Q: The target is an alpha/beta hydrolase from an unclassified Streptomyces, possibly a single domain: MAAGPEPVAPLVLMGSDTGALQALHATALSDPSLPVAGVVVAGAGPTTDPDRAVEANDAASAWDDELAARTACPVHRKRLTDDASFSRGRLTDPVPHHLRADAHPEVPALILHGAADPVTGVEQARGLAGRLPRATLGVVHDGVHDVLNDASHRTAAATVVLWLERLRADRRDLRPILTVVEADSNSAAGAPS

The starting minibinder is: MSDRARARIRELLERLREAGIEDPDVSVADTESEDPEIMILIPADRSSRSAESALRDSGLAESLRERLGDRVTIFVAAPAR

Structure prediction before any mutation:
């Protein structure tokens, strides 16, 4: 009997803002011919936008406001300011309608979101995590919209790497191989006080 | 990189187009592996950020390389220029 075809490395989609929503939707549409093994949803754009775009102010104060909404990291602020390919002001546009629809991929999802995100409230990330069968939610305290490039970006990166290691070890069912238990959470029944 | 891996990348691009990503220009943001253990594809967002710079500044590409060496390949999609 001949050996089967060469195994294909797992594919993970990972995105920020509307790219996170695109990753989520594309993952939900995957099939056995092009299986997506996981999705990382980092600082997703709002899916509960109002019916109309929020009015933008003048351009100079608008950029300062956009930077504050995106990141507290000075290096990233400079990168965005100097990047000729970056389209300023897009955070005030409505998210495209088809990306605001619910998408429920059954594969593992890592959801990273800033607790202080002024573009997308962290409640959206919590809601998504509660609706997905295999979600891991990471909430970055003091984090804002560009959560992978915010002040705690090293912690976010480490979280992604550790999650990818878990995914690589068990792609079929993504049951935890390692469970991290916070002693205060699990010791509530036996905690002194 | 094997011909099979290149064909799979082409299929990914077609699926991204079907999922609403306009005709993306995909580049490798990290060293291509001949035998990757994981492939990561990063779609563009509405601001068209430079994903290579963002990955470098986040430390994510460096952290992946430390753990997986050259066995990870990261692809970045952006609108065509």
């Amino acid at each position: 009997m001949a050996a089967g075809p060469e195994p294909v490395a797992p594919l993970v989609l990972m995105g920020s803002d509307t790219g996170a929503l695109q990753a989520l939707h594309a993952t939900a549409l995957s099939d056995p011919s092009l299986p997506v093994a996981g999705v990382v949803v980092a600082g997703a754009g709002p899916t509960t936008d109002p019916d109309r775009a929020v009015e933008a102010n003048d351009a100079a104060s608008a950029w300062d406001d956009e930077l504050a909404a995106r990141t507290a990291c000075p290096v990233h602020r400079k990168r965005l300011t100097d990047d000729a390919s970056f389209s300023r002001g897009r955070l005030t546009d409505p998210v495209p309608h088809h990306l605001r629809a619910d998408a429920h991929p059954e594969v593992p999802a890592l959801i990273l979101h800033g607790a202080a995100d002024p573009v997308t409230g962290v409640e959206q990330a919590r809601g998504l995590a509660g609706r997905l069968p295999r979600a891991t939610l990471g909430v970055v305290h003091d984090g804002v919209h560009d959560v992978l490039n915010d002040a705690s970006h090293r912690t976010a990166a480490a979280t992604v790497v550790l999650w990818l290691e878990r995914l690589r070890a068990d792609r079929r069912d993504l049951r935890p191989i390692l469970t991290v238990v916070e002693a205060d959470s699990n010791s509530a029944a036996g905690a002194p006080s | 990189m094997s011909d099979r891996a290149r064909a799979r990348i082409r299929e990914l691009l077609e699926r991204l187009r079907e999922a609403g990503i306009e005709d993306p220009d995909v580049s490798v943001a990290d060293t291509e592996s001949e035998d990757p253990e994981i492939m990561i594809l990063i779609p563009a967002d509405r601001s068209s950020r430079s994903a290579e710079s963002a990955l470098r500044d986040s430390g994510l590409a460096e952290s992946l390389r430390e753990r997986l060496g050259d066995r990870v390949t990261i692809f970045v999609a952006a609108p065509a220029r």

How does it sit?

A: Its second strand pairs with target residues 10 to 14, flanked by its first and third helices, while a loop reaches target Phe86. All structures and binding outcomes here are computational estimates, not measurements. Each design changes binder residues in the incumbent, the best so far.

Q: What about arginine 4 to alanine, isoleucine 40 to valine and serine 50 to glutamate?

A: Arg4 forms a salt bridge with target Glu6, Ile40 rests on target Met14, and Ser50 grazes target Asp83. The predicted effect is strongly negative. No reliable pose emerges, so contacts cannot explain why.

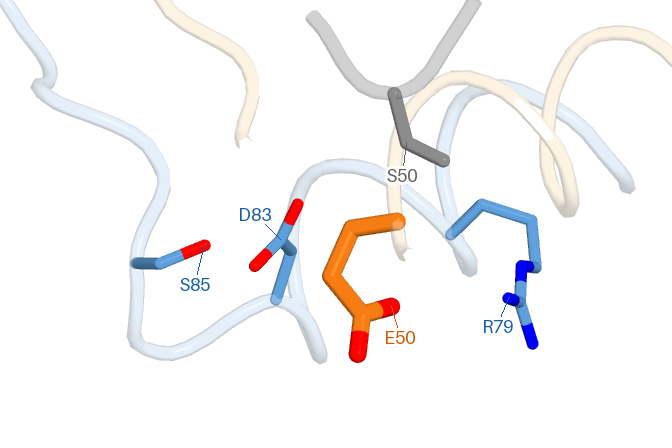
Serine 50 to glutamate near target Arg79, Asp83 and Ser85, with the old side chain gray, the new orange and the target blue. Here and below, any dashes link polar atoms that lie close in one sampled model; some don't hold up in repeat predictions, and the text doesn't count them.

Q: Isoleucine 38 to serine, aspartate 45 to glutamate and leucine 60 to phenylalanine?

A: Ile38 meets target Val12 and Leu164, Asp45 skims target residues 16 to 19, and Leu60 contacts target Met14, Ala157 and Val160. This is computed to be very unfavorable. The binder has no convincing placement, perhaps because two hydrophobic contacts are disturbed together.

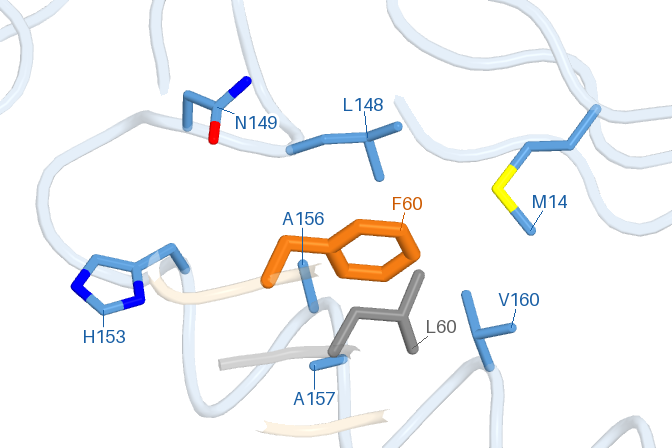
Leucine 60 to phenylalanine among target Met14, Ala157 and Val160.

Q: Serine 47 to leucine?

A: This loop serine hydrogen-bonds to target Arg70 and the Ser87 backbone, and touches Phe86. The change is predicted to be very harmful. Leucine finds no lasting partner and the binder shifts, suggesting it is too bulky.

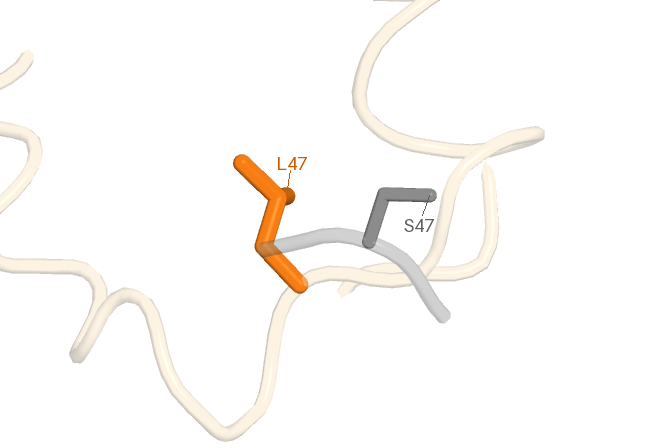
Serine 47 to leucine, with the old binder overlaid on the new pose.

Q: Leucine 41 to arginine?

A: Leu41 pairs backbones with target Val12 and Met14 and lies against Leu13. The predicted effect is sharply negative. No dependable pose remains; this hydrophobic spot probably cannot accommodate a charge.

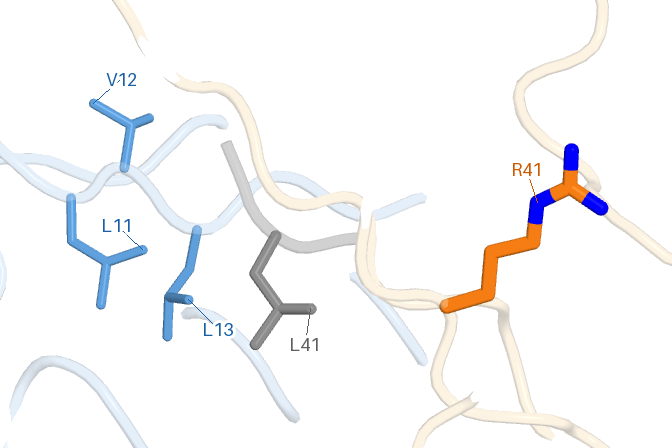
Leucine 41 to arginine, overlaid on the earlier pose beside target Leu11, Val12 and Leu13.

Q: Serine 63 to aspartate?

A: Ser63, on the third helix, only brushes target Ala157 and Val161. The change is computed to be favorable, making a new incumbent. Asp63 rests on target Ala157 and hydrogen-bonds to His153, a plausible source of the gain.

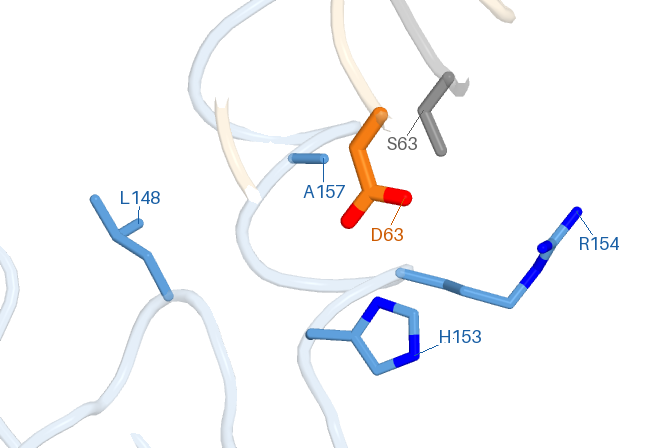
Serine 63 to aspartate near target His153 and Ala157, with the old binder overlaid on the new pose.

Q: Glutamate 37 to arginine, proline 43 to phenylalanine and glycine 59 to phenylalanine?

A: Glu37 salt-bridges target Arg168, Pro43 touches target Gln22 and Ala23, and Gly59's backbone bonds to target Asn149. The predicted effect is positive, and all three carry forward. Arg37 loses the bridge. Phe43 adds target Leu13, Gly19 and Ala26, plus a backbone bond to Met14. Phe59 nestles among target Cys73, Val75, His76, Arg79 and His153. The rings probably fill empty space, though neither is tested alone.

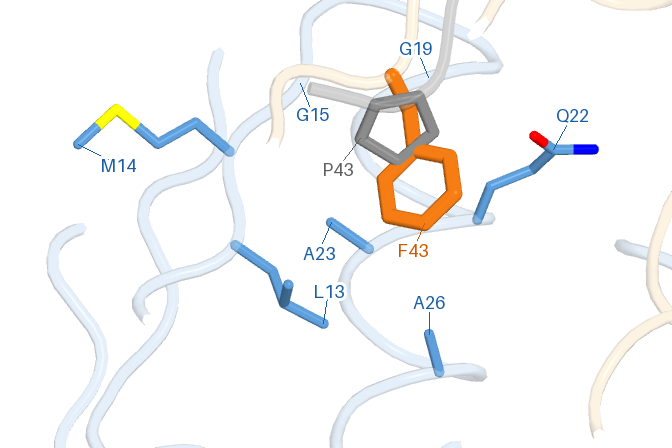
Proline 43 to phenylalanine among target Leu13, Met14, Ala23 and Ala26.

Q: Arginine 15 to tryptophan, leucine 16 to threonine, leucine 41 to isoleucine and phenylalanine 59 to tyrosine?

A: Arg15 bonds to target Asp31 and Ser33, Leu16 touches target Ala26, and the others sit as described. The set is predicted to be harmful. Ile41 keeps the strand pairing, but Trp15 loses both polar bonds, Thr16 loosens, and Tyr59 loses target Val75 and His76. Any could contribute.

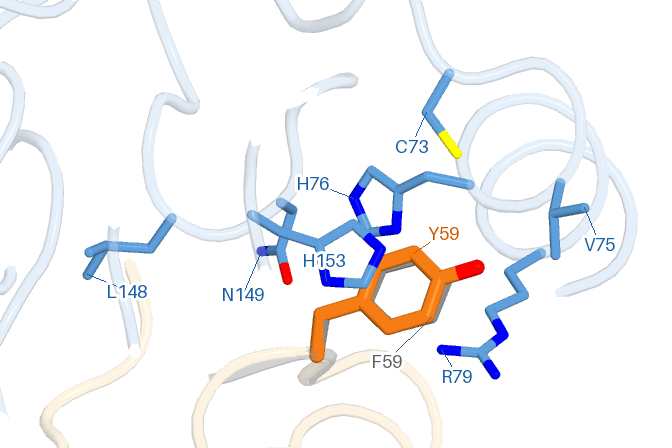
Phenylalanine 59 to tyrosine near target Val75, His76 and His153.

Q: Alanine 5 to aspartate?

A: Ala5 has no consistent target partner. The change is predicted to be harmless, and the incumbent stays. Aspartate finds no partner either, which likely explains it.

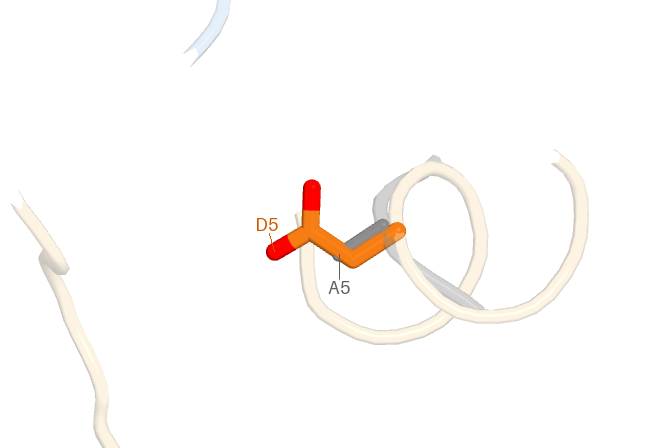
Alanine 5 to aspartate, with no target residue nearby.

Q: Leucine 12 to aspartate?

A: Leu12, on the first helix, contacts target Leu13, Ala26 and Leu34. This is computed to be unfavorable. Aspartate scarcely reaches the patch, presumably preferring water to hydrocarbon.

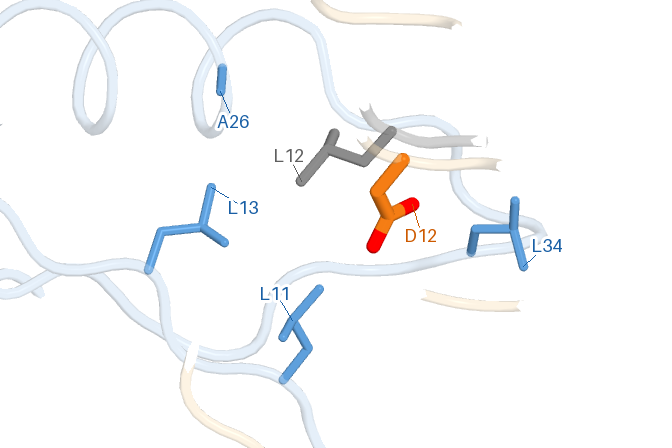
Leucine 12 to aspartate facing target Leu13, Ala26 and Leu34.

Q: Glutamate 11 to leucine, aspartate 23 to arginine, isoleucine 40 to leucine and alanine 44 to proline?

A: Glu11 touches target Leu34, Asp23 is free, Ile40 meets target Met14, and Ala44 grazes target Gly19. The predicted effect is negative. Leu40 switches to target Val12, and binder Phe43 loses target Ala26, so the strand may fit less well.

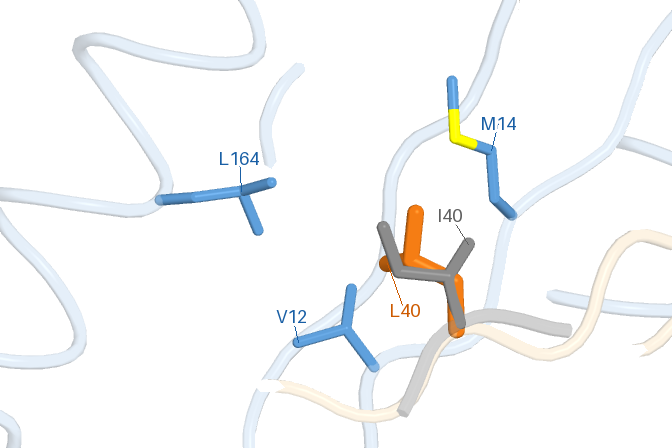
Isoleucine 40 to leucine near target Val12, Met14 and Leu164.

Q: Arginine 4 to alanine by itself?

A: Arg4 bridges to target Glu6. Removing it is predicted to be harmless, though the incumbent stands. Ala4 makes no stable contact, so the bridge seems dispensable, and the first design probably suffers from its other changes.

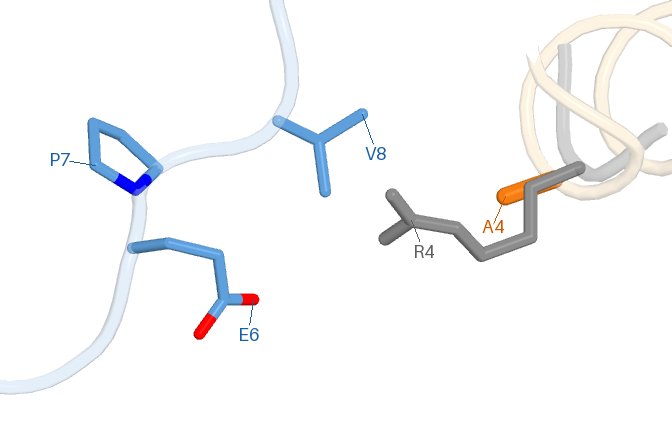
Arginine 4 to alanine beside target Glu6, Pro7 and Val8.

Q: Aspartate 30 to serine, methionine 39 to valine, serine 48 to tyrosine and alanine 80 to proline?

A: Asp30 and Ala80 lack target partners. Met39 pairs backbones with target Pro10 and Val12 and touches Ala9 and Leu11, while Ser48 skims target Ser85 and Phe86. This design is predicted to be helpful and becomes the incumbent. Val39 keeps the pairing, Tyr48 lies against target Leu80 and Phe86, and binder Ser53 gains hydrogen bonds to target Asp83 and Ser85. A better-seated loop may be the reason, but no change is isolated.

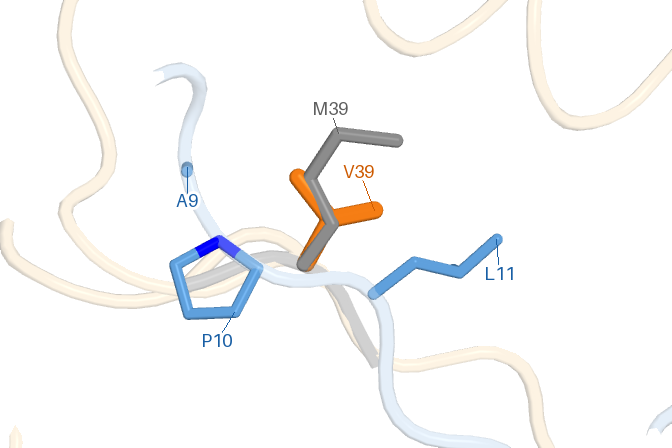
Methionine 39 to valine beside target Ala9, Pro10 and Leu11.

Q: Alanine 19 to methionine, glutamate 22 to valine and serine 47 to alanine?

A: Ala19 brushes target Leu29, while Glu22 and Ser47 hydrogen-bond to target Gln22 and Arg70, respectively. The predicted effect is neutral, so nothing carries forward. Both bonds go, Met19 settles against target Leu29, and Ala47 retains its backbone bond to target Ser87. Small size seems to matter more at 47 than the hydroxyl.

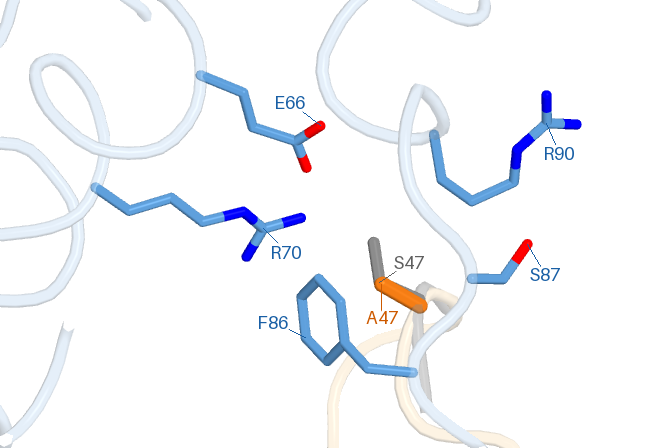
Serine 47 to alanine near target Arg70, Phe86 and Ser87.

Q: Arginine 15 to lysine, phenylalanine 43 to histidine, aspartate 63 to tyrosine and leucine 64 to asparagine?

A: The first three engage target Asp31, the Leu13 patch and His153, respectively; Leu64 contacts target Met14 and Val160. The combination is computed to be highly unfavorable. All those contacts disappear and the binder shifts, probably because several anchors go at once.

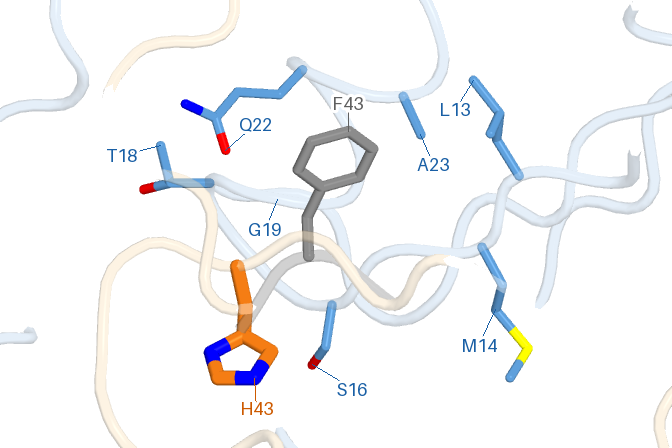
Phenylalanine 43 to histidine near target Leu13, Gly19 and Gln22.

Q: Tyrosine 48 to glutamate, arginine 56 to threonine, phenylalanine 59 to tyrosine and leucine 64 to serine?

A: Tyr48 covers target Leu80 and Phe86, Arg56 and Phe59 both engage target Arg79, and Leu64 meets target Met14. Here the predicted effect is negative. Glu48 approaches the like-charged target Asp83, Thr56 and Ser64 largely disengage, and Tyr59 again misses target Val75 and His76. Repulsion and lost packing may both count.

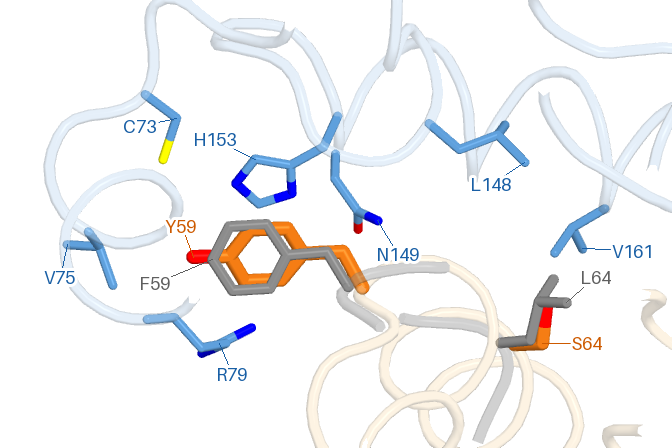
Phenylalanine 59 to tyrosine and leucine 64 to serine, with target Cys73, His153 and Val161.

Q: Arginine 15 to alanine, isoleucine 21 to arginine and leucine 41 to isoleucine?

A: Arg15 holds target Asp31, Ser33 and Leu34, Ile21 touches target His25, and Leu41 meets target Leu13. These changes are predicted to be severely harmful. Ile41 preserves its contacts while Ala15 and Arg21 lose theirs, making those two the likelier causes.

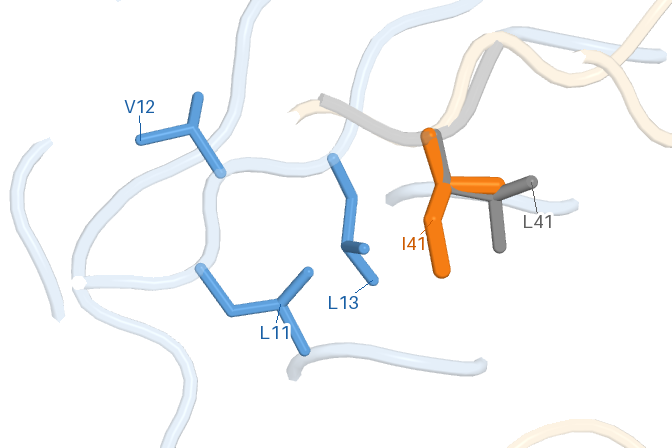
Leucine 41 to isoleucine beside target Leu11, Val12 and Leu13.

Q: Serine 53 to tyrosine?

A: Ser53, on the second helix, hydrogen-bonds to target Asp83 and Ser85. The predicted effect is strongly negative. Tyrosine loses both bonds and the neighboring loop's contacts rearrange, suggesting a poor fit for the ring.

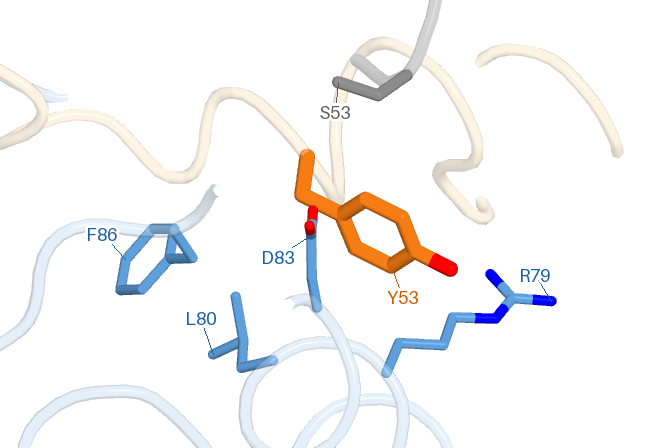
Serine 53 to tyrosine near target Leu80, Asp83 and Phe86, with the old binder overlaid on the new pose.

Q: And serine 53 to tyrosine with tyrosine 48 to serine and aspartate 63 to leucine?

A: Ser53 has those same bonds, Tyr48 touches target Leu80 and Phe86, and Asp63 bonds to target His153. This is computed to be unfavorable, though less so than Tyr53 alone. Ser48 disengages, Tyr53 rests on target Asp83, and Leu63 trades its hydrogen bond for hydrophobic contacts. Removing one ring may make room for the other.

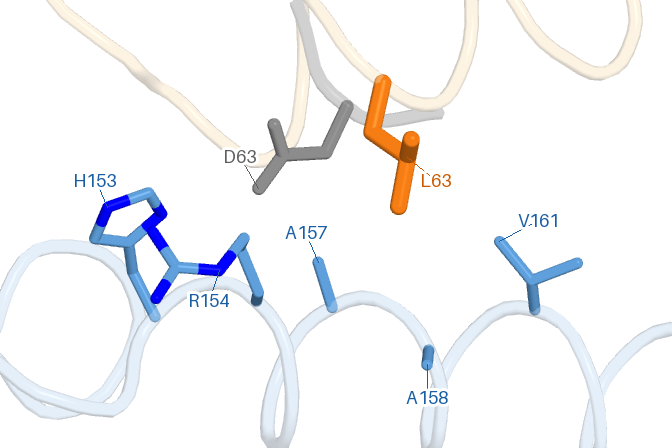
Aspartate 63 to leucine near target His153, Ala157 and Val161.

Q: Which design comes out best?

A: The incumbent that acquires Val39 and Tyr48, combining all three accepted sets of changes. Its modelled interface is confident, and its predicted binding far better than the start's: MSDRARARIRELLERLREAGIEDPDVSVASTESEDPRIVILIFADRSYRSAESALRDSFLAEDLRERLGDRVTIFVAAPPR

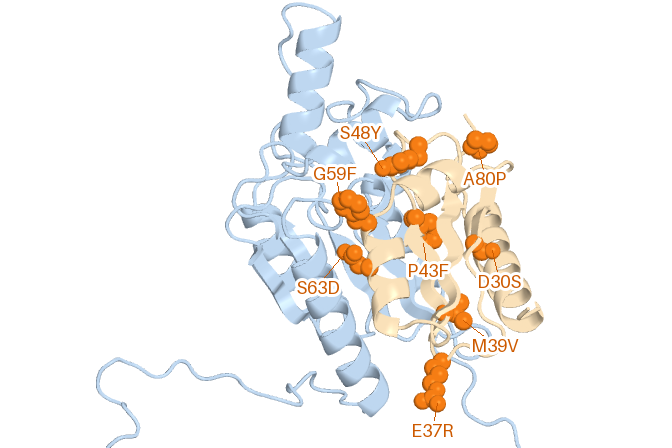
The final complex, with the target pale blue, the binder pale orange and changed side chains as orange spheres.

Q: What does this target want from a binder?

A: The predictions favor a hydrophobic binder strand from 38 to 43 paired with the target's backbone, supported by leucines at 12 and 64. They favor phenylalanines at 43 and 59 and tyrosine at 48, although each arrives with other changes. The preferred polar anchors are binder Arg15, Ser53 and Asp63, facing target Asp31, Asp83 and His153. They disfavor aspartate at binder position 12, arginine at 41, and bulk at 47 or 53, while positions 4 and 5 appear tolerant.